The target was an archaeal PRC-barrel domain-containing protein, possibly a single domain of it: MLNTKNLNSVQGLSVYTDAGEFFGIIEEAILHTNKVDSWKVKATTRSYLSRAMPGAKGVILPHHHIKAIGDVVIISRAAAPIMTEE

The starting binder was an antibody Fv: VH: QVQLVQSGAEVKKPGSSVKVSCKASGGTKKSSITSWVRQAPGQGLEWMGGIYWNSGAPNYAQKFQGRVTITADESTSTAYMELSSLRSEDTAVYYCARIELDQDEDGFIRPTAPEIWGQGTTVTVSS VL: QSALTQPASVSASPGQSITISCTGTSSVIGEGVPISWYQQHPGKAPKLLIFDDSKRSSGVSHRFSGSKSGNTASLTISGLQAEDEADYYCASIDFFPIIVFGTGTKVTVL

The site combined target strands, including K40 and G58 to P62, with a helix and loop running from Y48 to K57. Heavy-chain CDR-H3 lay along the strands, CDR-H2 met target A52 to P54, and light-chain CDR-L3 covered a hydrophobic patch around target F23. Numbering is sequential along each chain, and residues without a chain name belong to the target. All structures and binding changes were computed, and none was checked by experiment. Each variant was built on and compared with the current lead, initially the starting Fv.

## Variant 1

Heavy-chain F108Q was paired with light-chain F96R. The first phenylalanine had rested on target E27, K40 to K42 and K57 to I60, the second on F23, Y48, L49, M53 and A79 to P81. The variant was predicted to bind far worse. No reliable pose emerged, but polar side chains probably suited one or both surfaces poorly.

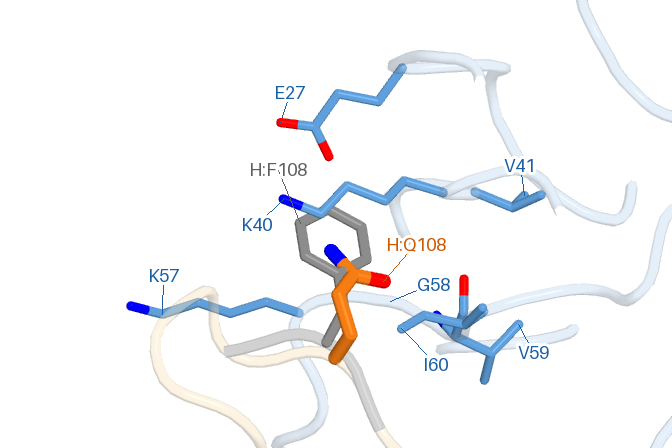
Heavy-chain F108Q is shown with the old side chain gray, the new one orange and target residues, including E27, K40 and I60, blue. Dashes in these pictures mark polar contacts in a single prediction; a bond that most other predictions lack is treated as absent in the text.

## Variant 2

Heavy-chain G107I replaced a glycine that grazed target K57 and G58, while heavy-chain F108Y added a hydroxyl to the ring beside E27. Predicted binding worsened. The isoleucine made a backbone hydrogen bond with K57 and the tyrosine bonded to E27, but heavy-chain D104 and D106 lost their salt bridges to K40. That loss may have outweighed the gains.

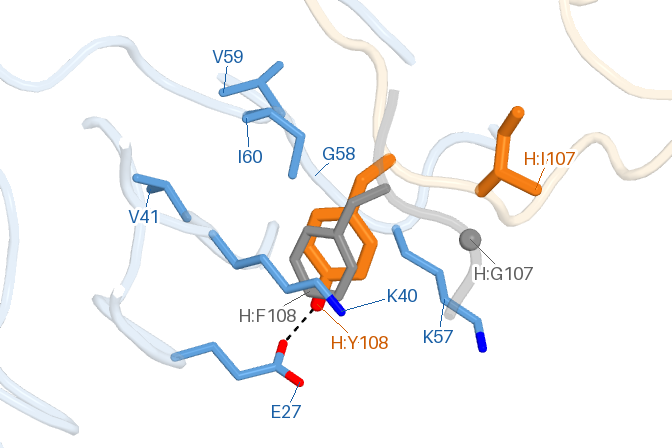
Heavy-chain G107I and F108Y are shown with target E27, K40 and K57.

## Variant 3

Light-chain F96M removed the ring lying against target F23, Y48 and their neighbours. The swap was predicted to be deleterious. Methionine kept Y48, L49, M53 and P81 and reached A52, but gave up F23, A79 and A80. Its flexible side chain may have been costlier to hold in place.

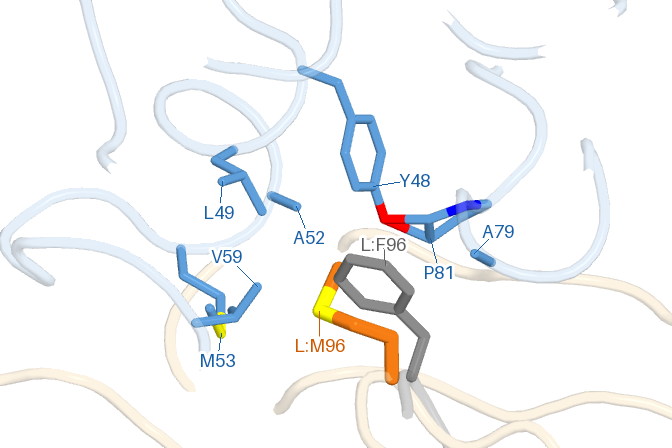
Light-chain F96M is shown with target Y48, M53 and P81.

## Variant 4

Heavy-chain D104F replaced an aspartate that formed a salt bridge with target K40. This variant was predicted to bind worse. The ring settled against K40 and I60, but nonpolar contact apparently did not make up for the charge pairing.

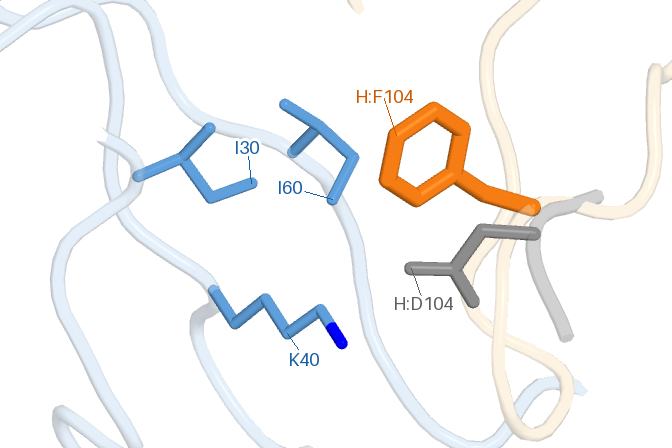
Heavy-chain D104F is shown with target I30, K40 and I60.

## Variant 5

Heavy-chain G107L and light-chain G32V enlarged glycines that only brushed the target, at K57 and G58 and at D37 and P62 respectively. The pair was predicted to be strongly deleterious. The complex could not be modelled confidently, so crowding or lost backbone freedom remained only possible explanations.

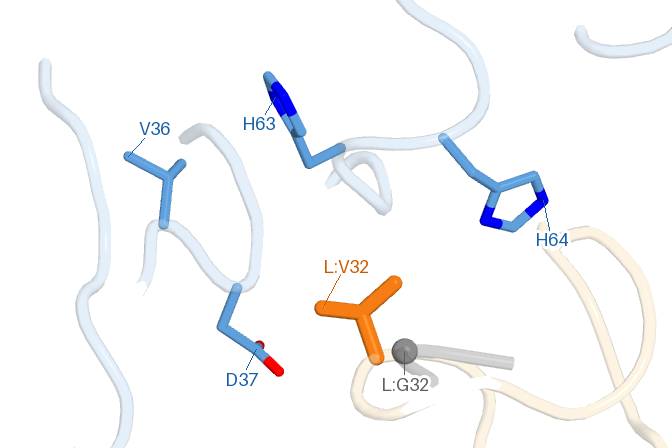
Light-chain G32V is shown with target V36, D37, H63 and H64.

## Variant 6

Heavy-chain F108L shrank the side chain spanning the target strands, and light-chain G32R replaced the glycine near D37 and P62. Binding was predicted to weaken. In a shifted pose, leucine retained K40 and G58 to I60 but lost E27, V41, K42 and K57, while arginine merely skimmed I30, D37 and S38. Reduced packing was a plausible contributor.

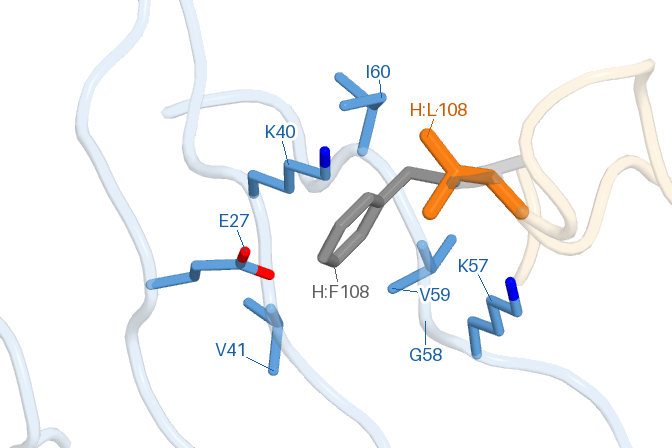
Heavy-chain F108L is shown with target E27, K40 and G58 to I60.

## Variant 7

Heavy-chain D106W removed an aspartate that paired with target K40 but also sat near the like-charged E28. The swap was predicted to be deleterious. Tryptophan made only glancing contact with K40 and K57, and heavy-chain F108 lost V41 and K42. The salt bridge seemed to be worth more than relief from the repulsion.

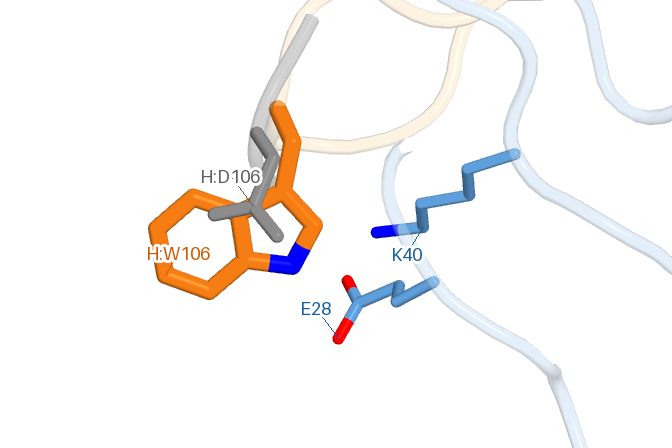
Heavy-chain D106W is shown with target E28 and K40.

## Variant 8

Heavy-chain F108L was tested alone, removing the ring that reached from target E27 to I60. It was predicted to bind worse. Although no dependable pose was available, the result indicated that leucine was unfavorable even without light-chain G32R, perhaps because it lacks a broad, flat face.

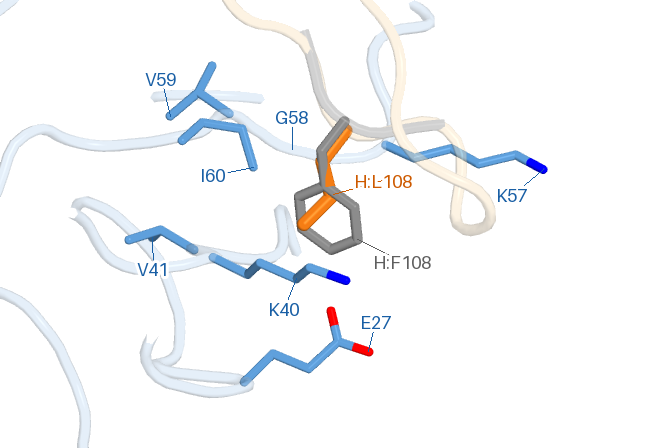
Heavy-chain F108L is shown with target K40, V41 and K57 to I60.

## Variant 9

Heavy-chain Y52N and N54G changed a tyrosine resting on target A52 and M53 and an asparagine hydrogen-bonded to the P54 backbone. Together they were predicted to be deleterious. The new asparagine bonded to the A52 backbone, while the glycine hardly reached P54. Thinner coverage of this stretch probably mattered, though the swaps were not separated.

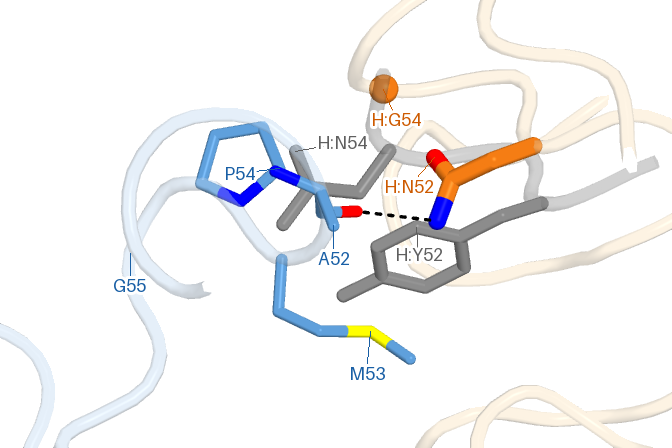
Heavy-chain Y52N and N54G are shown with target A52 to G55.

## Variant 10

Light-chain F96L replaced the phenylalanine on the patch around target F23 and Y48. The swap was predicted to be neutral and was not kept. Leucine touched only Y48 and P81, while light-chain S27 gained a backbone hydrogen bond to H64. The contacts did not clearly explain why leucine fared better than methionine.

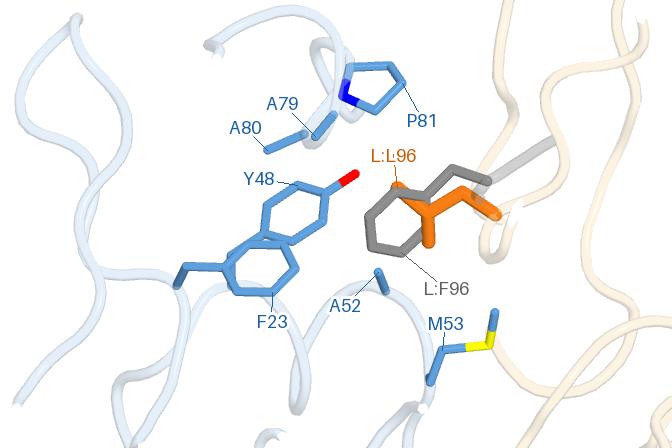
Light-chain F96L is shown with target F23, Y48 and P81.

## Variant 11

Heavy-chain G107W replaced the glycine beside target K57 and G58, and light-chain F95W enlarged a ring seated on F23, V59 and L61. Predicted binding fell sharply. No trustworthy pose was obtained, but tryptophan may have been too bulky at either position.

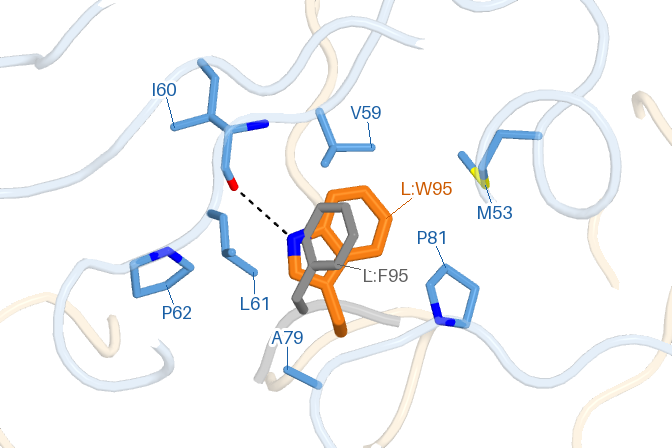
Light-chain F95W is shown with target M53 and V59 to P62.

## Variant 12

Heavy-chain F108I put a branched side chain in place of the ring covering target E27, K40 to K42 and K57 to I60. The variant was predicted to bind worse. Isoleucine reached only G58 to I60, and heavy-chain D104 lost its salt bridge to K40. This again suggested that the site needed the ring's reach.

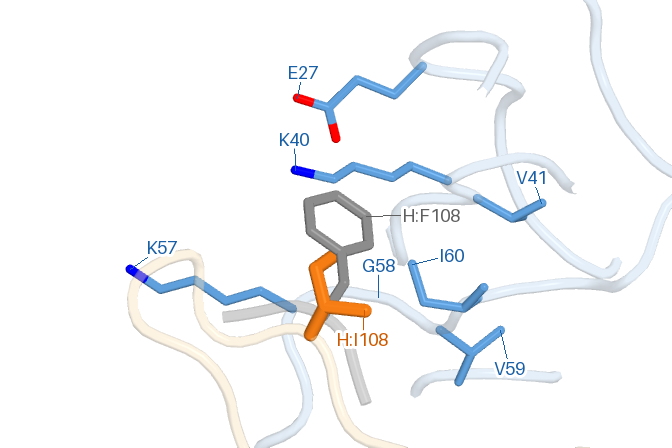
Heavy-chain F108I is shown with target E27, K40 and G58 to I60.

## Variant 13

Heavy-chain S31Y replaced a CDR-H1 serine that had no consistent target contact. The swap was predicted to be beneficial, and the variant became the current lead. Tyrosine lay against target M53 and A56 and hydrogen-bonded to the backbone of P54 and A56. The pose shifted, with heavy-chain S55 bonding to the R51 backbone and heavy-chain N54 releasing P54. Tyrosine probably suited this loop because its ring could cover nonpolar side chains while its hydroxyl reached exposed backbone.

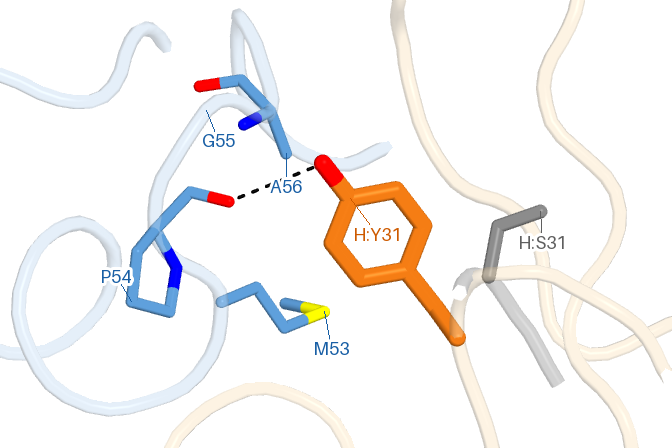
Heavy-chain S31Y is shown with target M53 to A56.

## Variant 14

Heavy-chain I109Y was combined with light-chain P34Y. The isoleucine had touched target M53 and paired through its backbone with G58 and I60, while the proline had rested on H65. The variant was predicted to bind better, and both swaps were carried forward. Heavy-chain Y109 preserved the old contacts and added A56, whereas light-chain Y34 made no lasting contact. Heavy-chain Y31 also gained packing against P54, and heavy-chain L101 against M53. Fuller enclosure of the loop was a likely reason, but neither swap was tested alone.

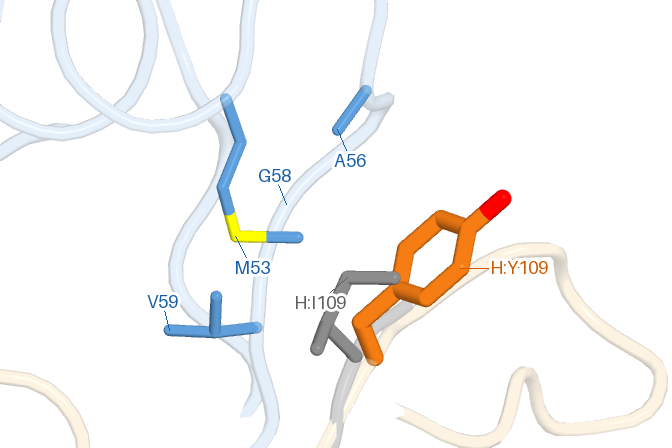
Heavy-chain I109Y is shown with target M53, A56, G58 and V59.

## Variant 15

Light-chain F96I replaced a residue that now contacted target F23 and R77 and made a backbone hydrogen bond to Y48. The swap was predicted to be deleterious. Isoleucine exchanged these partners for A79 and A80. Branching close to the backbone may have fitted the patch poorly.

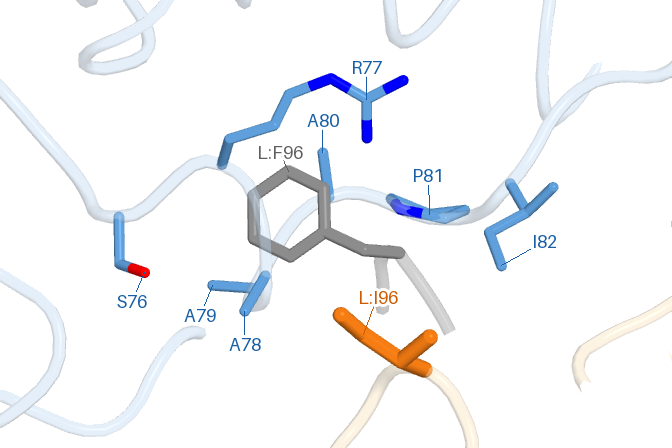
Light-chain F96I is shown with target S76 to I82.

## Variant 16

Heavy-chain A57V and L101F enlarged residues touching target A52 and M53 respectively. Predicted binding improved, and both swaps joined the current lead. Valine extended across Y48, R51 and A52, phenylalanine stayed on M53, and light-chain F96 gained T17. More nonpolar surface against the helix and loop probably helped, although each swap's share was unresolved.

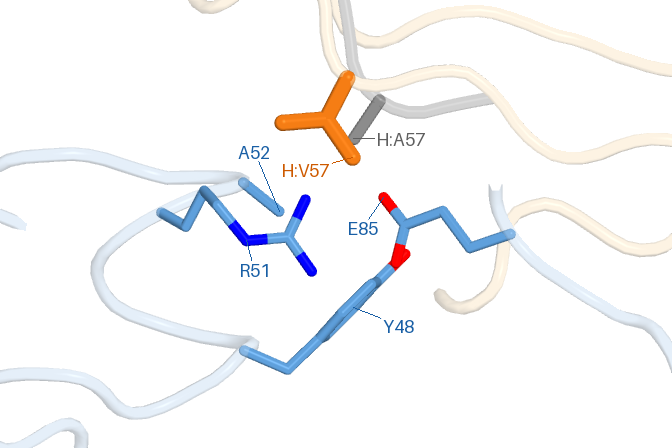
Heavy-chain A57V is shown with target Y48, R51 and A52.

## Variant 17

Heavy-chain P58A replaced a proline with no stable target contact in the current lead. The swap was predicted to be neutral and was not retained. Alanine did not engage the target either, consistent with a position that contributed little.

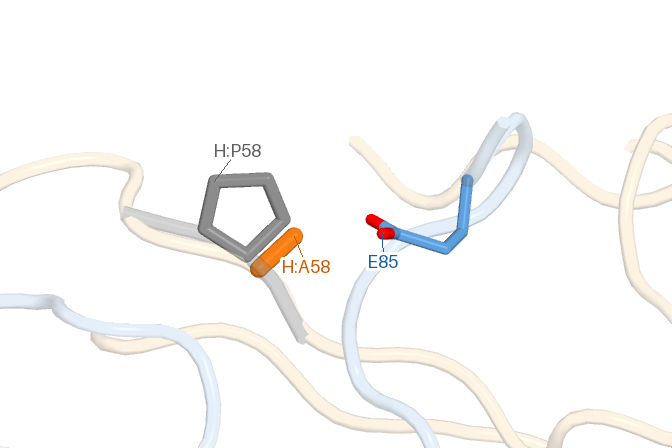
Heavy-chain P58A is shown with target E85.

## Variant 18

Heavy-chain F108E and Y109M removed adjacent rings, the first lying across target E27, K40, V41 and K57 to I60, the second against M53 and A56. The variant was predicted to bind far worse. Glutamate brought negative charge close to E27, and methionine kept the backbone pairing but lost M53 and A56. Heavy-chain D104 also lost its salt bridge to K40. Repulsion and reduced packing may both have contributed.

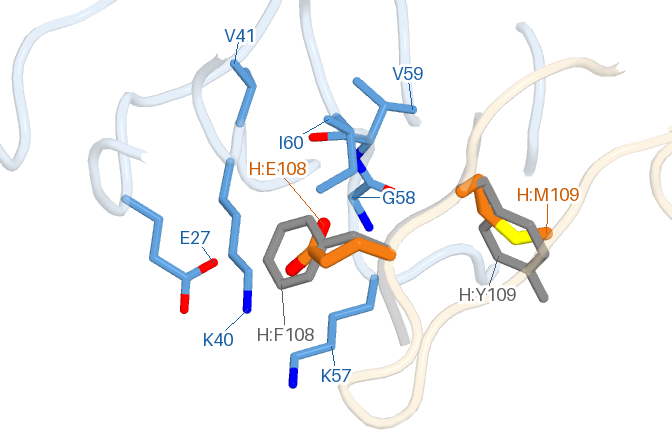
Heavy-chain F108E and Y109M are shown with target E27, K40 and K57 to I60.

## Final design and target preferences

Variant 16 was the best overall, with this sequence: VH: QVQLVQSGAEVKKPGSSVKVSCKASGGTKKYSITSWVRQAPGQGLEWMGGIYWNSGVPNYAQKFQGRVTITADESTSTAYMELSSLRSEDTAVYYCARIEFDQDEDGFYRPTAPEIWGQGTTVTVSS VL: QSALTQPASVSASPGQSITISCTGTSSVIGEGVYISWYQQHPGKAPKLLIFDDSKRSSGVSHRFSGSKSGNTASLTISGLQAEDEADYYCASIDFFPIIVFGTGTKVTVL

It carried heavy-chain S31Y, A57V, L101F and I109Y and light-chain P34Y. It was predicted to bind far better than the starting Fv, and its interface was modelled with confidence.

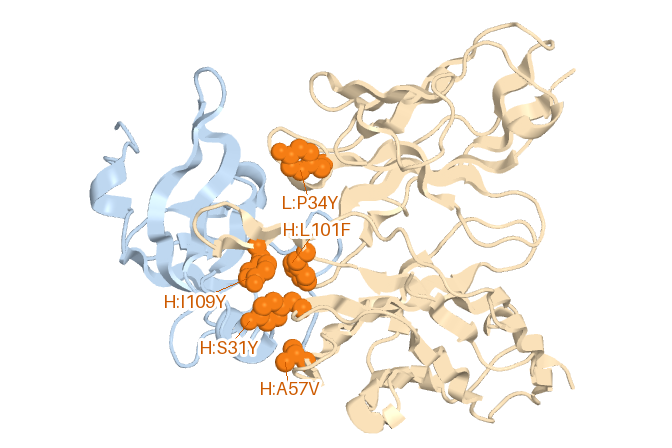
The final complex is shown with the target pale blue, the binder pale orange and side chains that differ from the start as orange spheres.

Along the target strands, the predictions favored phenylalanine at heavy-chain 108, backbone pairing from heavy-chain 109 to G58 and I60, and aspartates at heavy-chain 104 and 106 beside K40. Around target Y48 to A56, they favored fuller coverage, most clearly by tyrosine at heavy-chain 31. Support for heavy-chain Y52, V57, F101 and Y109 came only from paired swaps. The patch around target F23 suited phenylalanines at light-chain 95 and 96, with leucine tolerated at 96 in the starting Fv.

The predictions argued against aliphatic replacements at heavy-chain 108, aromatic replacements for the aspartates, and methionine or isoleucine at light-chain 96. On the weaker evidence of paired swaps, they also disfavored polar or acidic residues at heavy-chain 108 and added bulk at heavy-chain G107 or light-chain G32 and F95.